# Substitutions in a minibinder against a Neorickettsia BolA family protein

The target is a BolA family protein from Neorickettsia.

Target sequence: MPVEEKEITRLLLDAFPDVDPETDMHLVDTVGDKDHYLLKIRSTSFAGKSAVERHRLVVSALGEILKGRLHSISIETKVKS

Starting binder sequence: SRELLREIMRILEETAEEFDREFKEKYGSPVFKGKSDEEIEEFMKKMEEPDRREFENFLNNYRFNEKIVRENQ

Structure prediction before any mutation:
Amino acid sequence: MPVEEKEITRLLLDAFPDVDPETDMHLVDTVGDKDHYLLKIRSTSFAGKSAVERHRLVVSALGEILKGRLHSISIETKVKS
Amino acid sequence: SRELLREIMRILEETAEEFDREFKEKYGSPVFKGKSDEEIEEFMKKMEEPDRREFENFLNNYRFNEKIVRENQ
């Protein structure tokens, strides 16, 4: 089931309120089907966490949409100072 | 595009390396690099549930994108 970019963005901004959607994240629908995405995100919430822990935080923020609606998202996380 | 696919695979390869580093520390062995599908499956049976779920999501995504790369060569 397709997921619109704005829905993904809303979930991420709710979970990571320091993120500026213009400068701290980049979300791409990789095949044009609203089901396969690339996400680059930086947040102060990632400080002091391993890369797997940061990945887990992002997956948790997306929650239910990863369980049945969104099939694929490739995630790059960075610490924002 | 080919540039986008290259970037996706770079990110996924970095993620794979991060899983291998963390799992080598936690389980005593890397899980992904240089492993057959059968070896990966056997390792996943030994993982704690949160790790297995997280790694399985990564693995499915990796395989999906790797297939797209192969089909576009």

All structures and binding effects described here are computed predictions, and none has been measured.

## Thr15Met/Phe19Tyr

In the binder's first helix, Thr15 grazes the target's Ile75, and Phe19 rests against the target's Val52. With methionine and tyrosine in their places, predicted binding is sharply reduced.

The candidate has no reliable modelled pose. A longer side chain at 15 or an added hydroxyl at 19 might be hard to accommodate, but their effects cannot be separated. The starting design remains the running best.

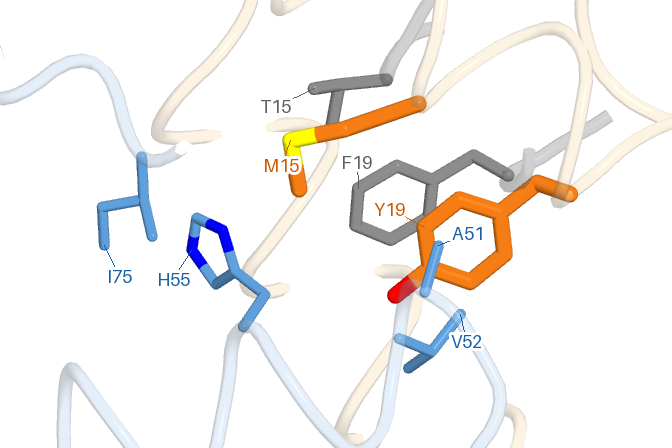
Thr15Met/Phe19Tyr, with old side chains in gray, new ones in orange, and the target's Ala51, Val52, His55 and Ile75 in blue. Dashes in these pictures mark polar contacts in a single prediction; the description keeps to bonds found in a majority of the models.

## Glu7Phe/Phe19Trp

Glu7, also in the binder's first helix, forms a salt bridge with the target's Lys40. It becomes phenylalanine, while binder Phe19, against target Val52, becomes tryptophan. The calculation disfavors the pair, and it is dropped.

Again the binder cannot be placed with confidence. Losing a charge pair and enlarging the ring at 19 are both plausible costs.

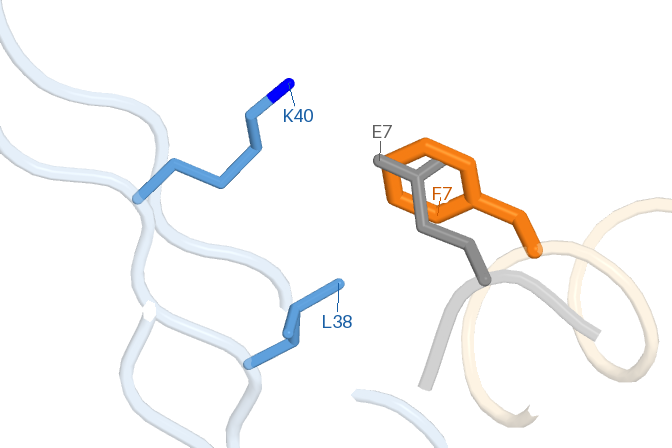
Glu7Phe beside the target's Leu38 and Lys40.

## Ser29Arg

Ser29 sits in a binder loop and has no lasting contact with the target. Arginine here leaves predicted binding essentially unchanged.

The new side chain finds no steady partner either, which probably explains the indifference, although binder Pro50 now meets target Arg56. Serine stays.

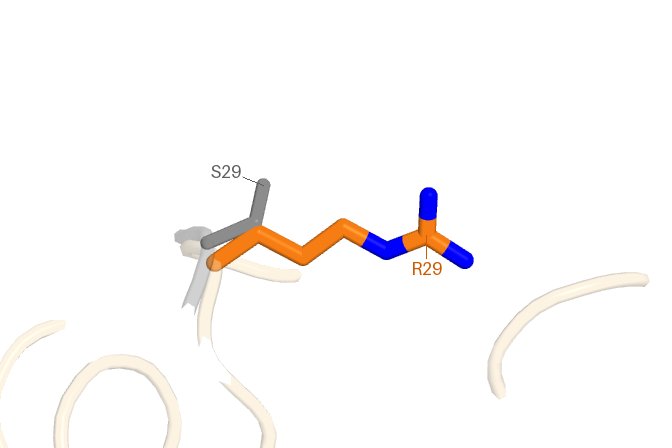
Ser29Arg, with no target residue near enough to draw.

## Phe64Val

In the binder's third helix, Phe64 lies against the target's His36. Predicted binding is improved when valine replaces it, making this candidate the running best.

Val64 contacts the target's His71 instead, and the binder's neighboring Asn65 gains hydrogen bonds to target Ser72 and Ser74. The smaller side chain may let this part of the helix settle against the target's strand.

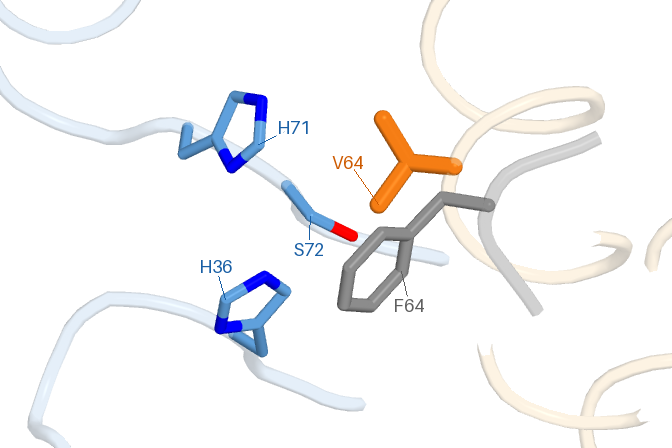
Phe64Val with the target's His36, His71 and Ser72.

## Leu12His/Phe19Leu

Leu12, in the binder's first helix, touches target Ser74. This candidate puts histidine there and swaps Phe19, the partner of target Val52, for leucine. The pair is strongly disfavored by the calculation and is not kept.

His12 adds a hydrogen bond to target Ser74, but binder Asn61 loses its own bond to that serine, and Leu19 hardly reaches target Val52. A likely reading is that trading hydrogen bonds cannot make up for poorer hydrophobic packing.

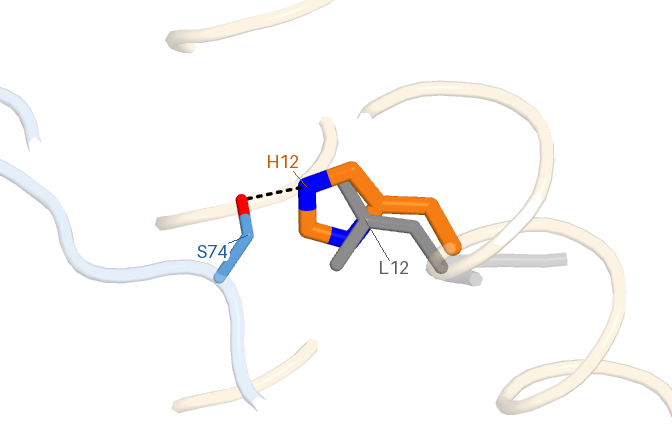
Leu12His next to the target's Ser74.

## Ile68Asn

In the running best, Ile68 of the third helix leans on the target's His36. Changing it to asparagine reduces predicted binding, so isoleucine remains.

Asn68 makes no consistent target contact. A polar amide probably covers the histidine ring less well than a branched hydrocarbon does.

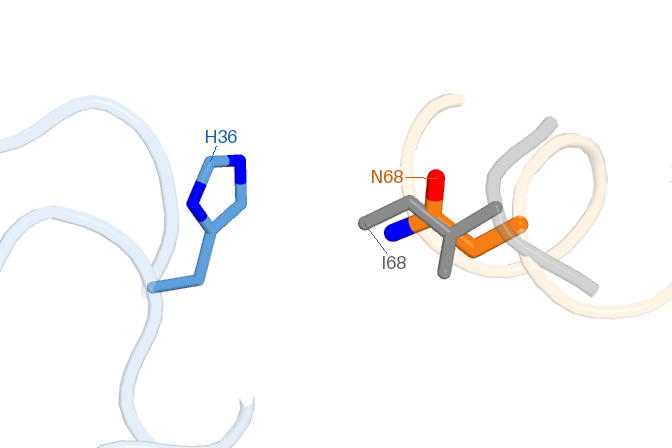
Ile68Asn beside the target's His36.

## Leu12Phe/Glu54Lys

Binder Leu12, against target Ser74, becomes phenylalanine, and Glu54 in the third helix becomes lysine. The glutamate hydrogen bonds to the target's His55 and the backbone of its Arg56, and also lies against that arginine. Predicted binding is greatly reduced, and the running best stands.

No dependable pose emerges. Lysine may be repelled by the target's Arg56, though the added bulk at 12 could also contribute.

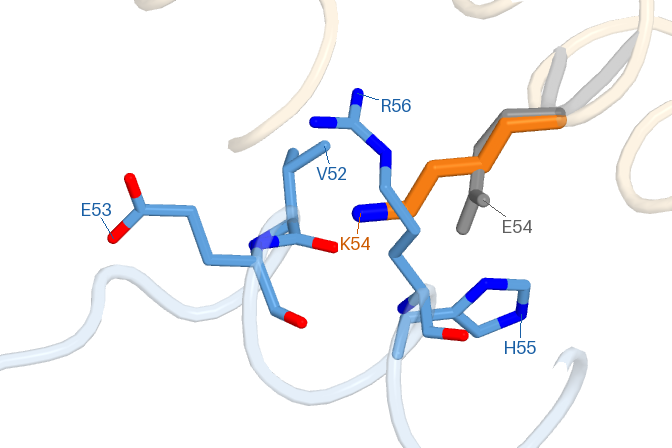
Glu54Lys laid onto the earlier design's pose, with the target's Val52, Glu53, His55 and Arg56.

## Glu18Ala

Glu18, in the binder's first helix, presses against the target's Ala51. The calculation favors alanine here, and the substitution joins Val64 in the running best.

Ala18 only brushes the target's Ala51 and Val52, so added contact is an unlikely explanation. Alanine suits helices, and it may also spare the cost of holding a charged group against a nonpolar patch.

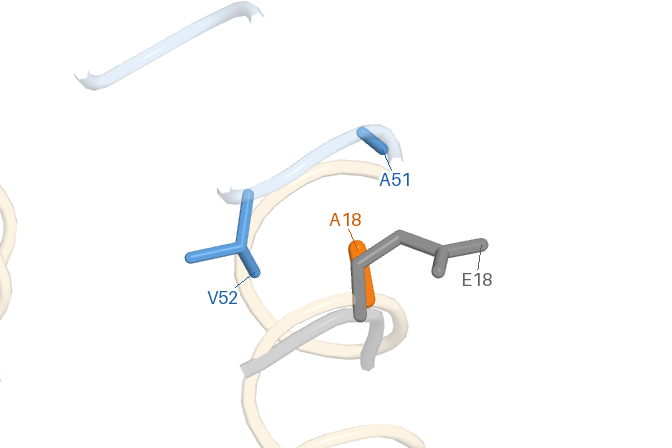
Glu18Ala with the target's Ala51 and Val52.

## Leu12Phe/Asn65Tyr

Phenylalanine replaces binder Leu12 beside target Ser74, and tyrosine replaces binder Asn65, which hydrogen bonds to target Ser72 and Ser74. The result is a large reduction in predicted binding, and neither is carried forward.

Phe12 still touches target Ser74. Tyr65 reaches the target's Thr30, Ser72 and Ile73, hydrogen bonding to Thr30 and the backbone of Tyr37. However, the serine bonds from position 65 disappear, as does the bond from binder Asn61 to target Ser74. The larger rings may disturb the fit along the strand even while making new contacts.

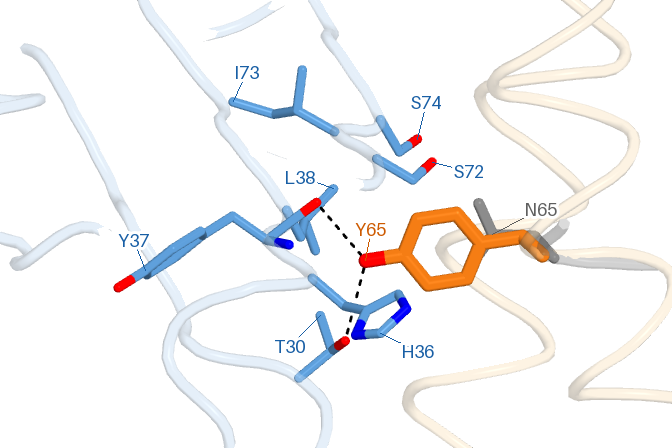
Asn65Tyr among the target's Thr30, His36, Tyr37, Leu38, Ser72, Ile73 and Ser74.

## Phe19Leu/Ile68Leu

Leucine takes the place of both binder Phe19, against target Val52, and binder Ile68, which now only skims target His36. The calculation strongly disfavors this candidate, leaving the running best as it is.

Leu19 keeps contact with target Val52 and Leu68 meets target Val31, but the binder's Leu12 and Asn61 lose their interactions with target Ser74. Both candidates carrying Leu19 fare badly, hinting that the flat phenyl ring matters, although neither isolates it.

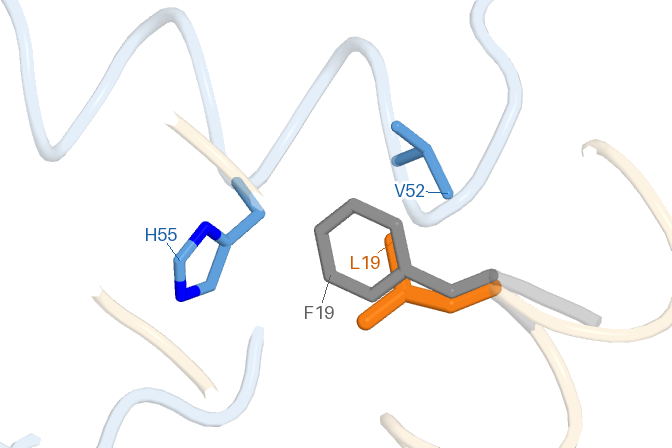
Phe19Leu beside the target's Val52 and His55.

## Glu54Arg/Phe58Tyr

Binder Glu54 hydrogen bonds to target His55 and forms a salt bridge with target Arg56, while Phe58, a turn along the binder helix, lightly touches the same histidine. With arginine at 54 and tyrosine at 58, predicted binding is steeply reduced, and both are discarded.

There is no trustworthy pose to inspect. As with lysine, a positive charge facing target Arg56 is a reasonable suspect, but the tyrosine may share the blame.

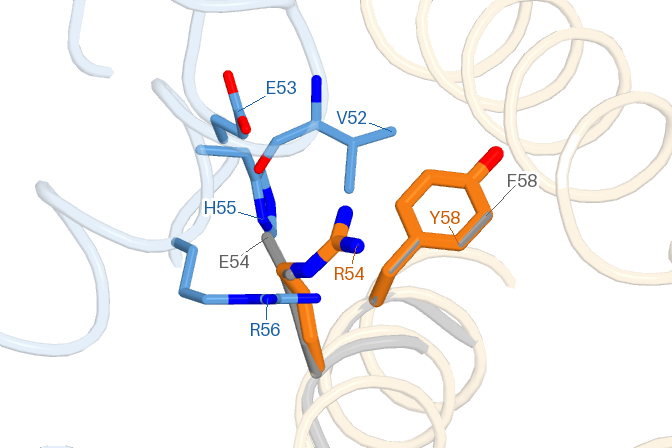
Glu54Arg/Phe58Tyr laid onto the earlier design's pose, with the target's Val52, Glu53, His55 and Arg56.

## Ile8Val/Glu54Ala

Ile8, in the binder's first helix, contacts target Thr30 and Leu38 and is shortened to valine. Binder Glu54, bonded to target His55 and Arg56, is shortened to alanine. Together they improve predicted binding and enter the running best.

Val8 retains target Leu38, and Ala54 sits against target Arg56 without the polar bonds. Binder Leu4 gains contact with target Val28, and binder Pro50 with target Arg56. Smaller side chains may allow a better overall fit, though neither substitution can be credited alone. The glutamate's salt bridge appears dispensable, so its loss alone probably does not explain the lysine and arginine results.

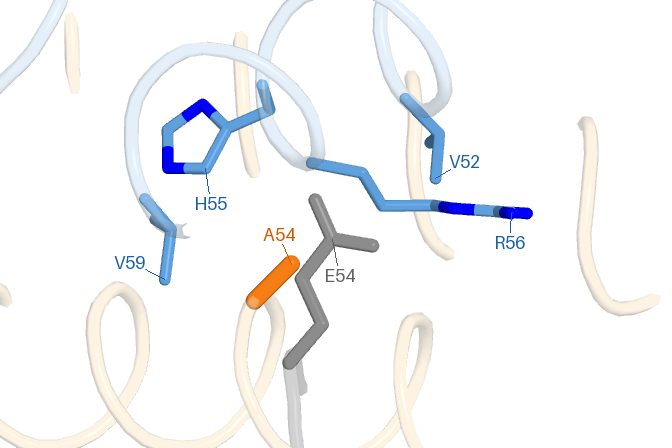
Glu54Ala with the target's Val52, His55, Arg56 and Val59.

## Glu14Trp

Glu14, in the binder's first helix, lies near another negative charge, the target's Glu76. Predicted binding is about the same with tryptophan, so glutamate is retained.

Trp14 removes the like-charge pairing and reaches target Ala51. The contacts do not explain why this brings no gain.

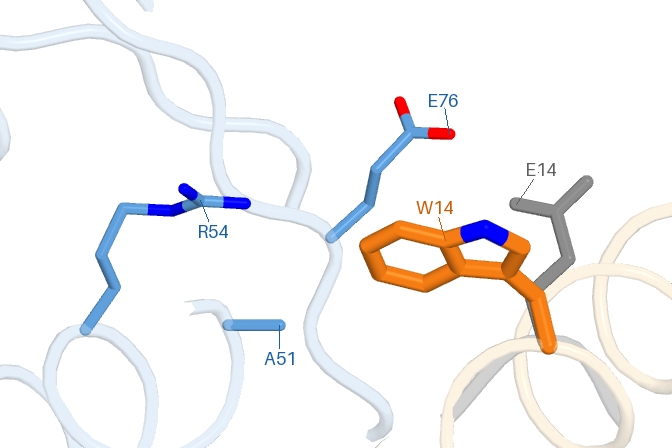
Glu14Trp with the target's Ala51, Arg54 and Glu76.

## Asn61Asp

Asn61, in the binder's third helix, rests on target Ile73 and hydrogen bonds to its backbone and to target Ser72. Substituting aspartate makes no appreciable difference to predicted binding, and the running best holds.

Asp61 bonds to the target's Ser72 and Ser74, while binder Leu12 loses contact with Ser74. The new bonding may be offset by the cost of stripping water from a charged group.

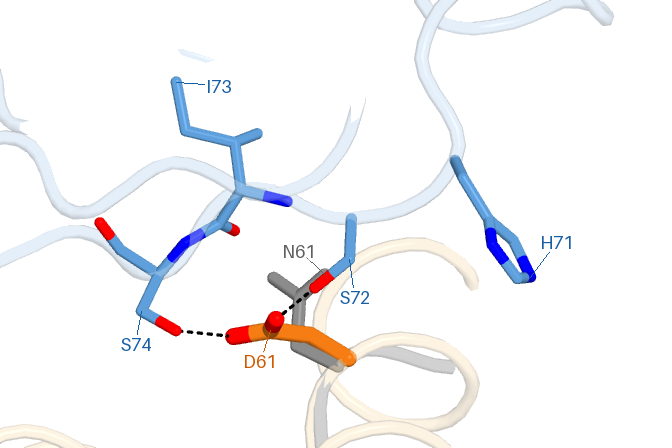
Asn61Asp alongside the target's His71, Ser72, Ile73 and Ser74.

## Asn61Ala/Val64Phe

Binder Asn61, bonded to target Ser72 and Ile73, becomes alanine, and binder Val64, against target His71, returns to phenylalanine. This combination is favored by the calculation and becomes the running best.

Ala61 makes only glancing contact with the target's strand, while Phe64 covers target Val31 and His36. Binder Asn57 now meets target Leu66, and binder Asn60 trades a backbone hydrogen bond with target His71 for packing against it. Valine beats phenylalanine in the earlier setting, so the preference at 64 may depend on its surroundings. Perhaps a small residue at 61 lets the ring fit, but the pair does not separate their contributions.

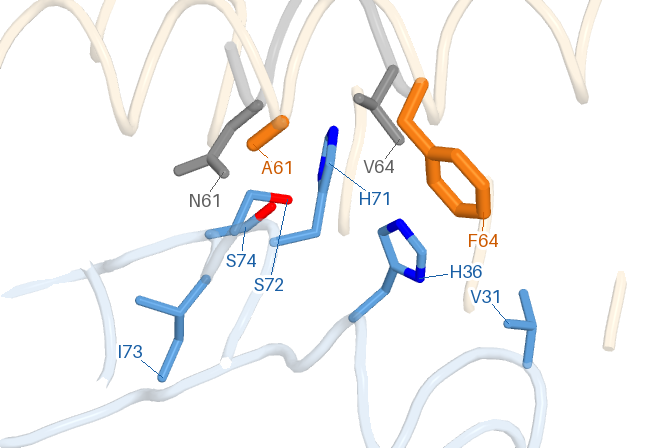
Asn61Ala/Val64Phe with the target's Val31, His36, His71, Ser72, Ile73 and Ser74.

## Glu66Ala

Glu66, in the binder's third helix, has no stable contact with the target. With alanine there, predicted binding is effectively unchanged.

Ala66 is just as uninvolved, suggesting that the position lies outside the interface. The substitution is not kept.

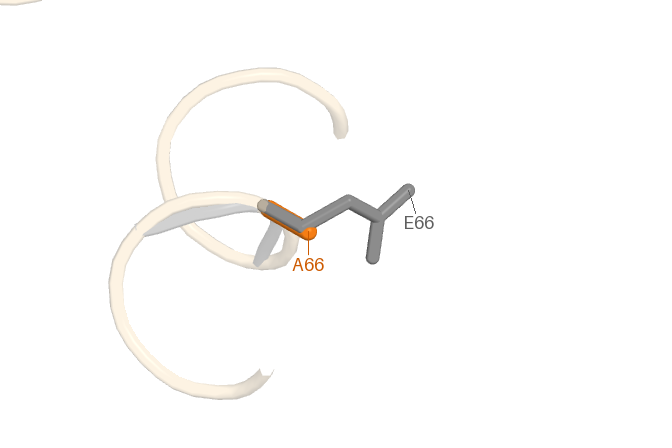
Glu66Ala, with no target residue close enough to show.

## The overall best design

The best design is the Asn61Ala/Val64Phe candidate, whose predicted binding is greatly improved over the start and whose interface is modelled with confidence. It carries Ile8Val/Glu18Ala/Glu54Ala/Asn61Ala, with position 64 back at its starting phenylalanine.

Final binder sequence: SRELLREVMRILEETAEAFDREFKEKYGSPVFKGKSDEEIEEFMKKMEEPDRRAFENFLNAYRFNEKIVRENQ

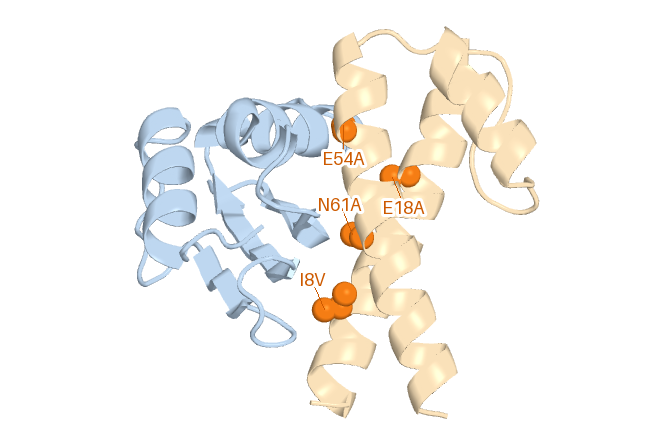
The final complex, with the target in pale blue, the binder in pale orange, and side chains that differ from the start as orange spheres.

## What this target wants from a binder

The predictions favor a nonpolar face on the binder's first helix. Its Leu4, Val8, Ile11 and Leu12 cover the target's Val28, Thr30, Leu38 and Ser74, bordered by salt bridges from binder Glu7 to target Lys40 and from binder Arg10 to target Glu76. Farther along, binder Phe19 sits on target Val52 and His55, and binder Glu22 hydrogen bonds to target Ser50 and the adjoining backbone.

On the third helix, the favored design pairs binder Asp51 with target Arg56 and bonds binder Asn57 to the backbone of target Ile73. Position 64 takes a hydrophobic side chain whose best size seems to depend on context, and isoleucine is preferred to asparagine at 68. Every net change from the start shrinks a side chain, giving valine at 8 and alanine at 18, 54 and 61, though only Glu18Ala is tested alone.

The calculation disfavors candidates that replace Phe19, put a ring at binder position 12, or place a positive charge at 54. Each warning rests on paired substitutions, but each recurs. Overall, the predictions suggest that compact side chains and a good fit matter more to this target than extra hydrogen bonds.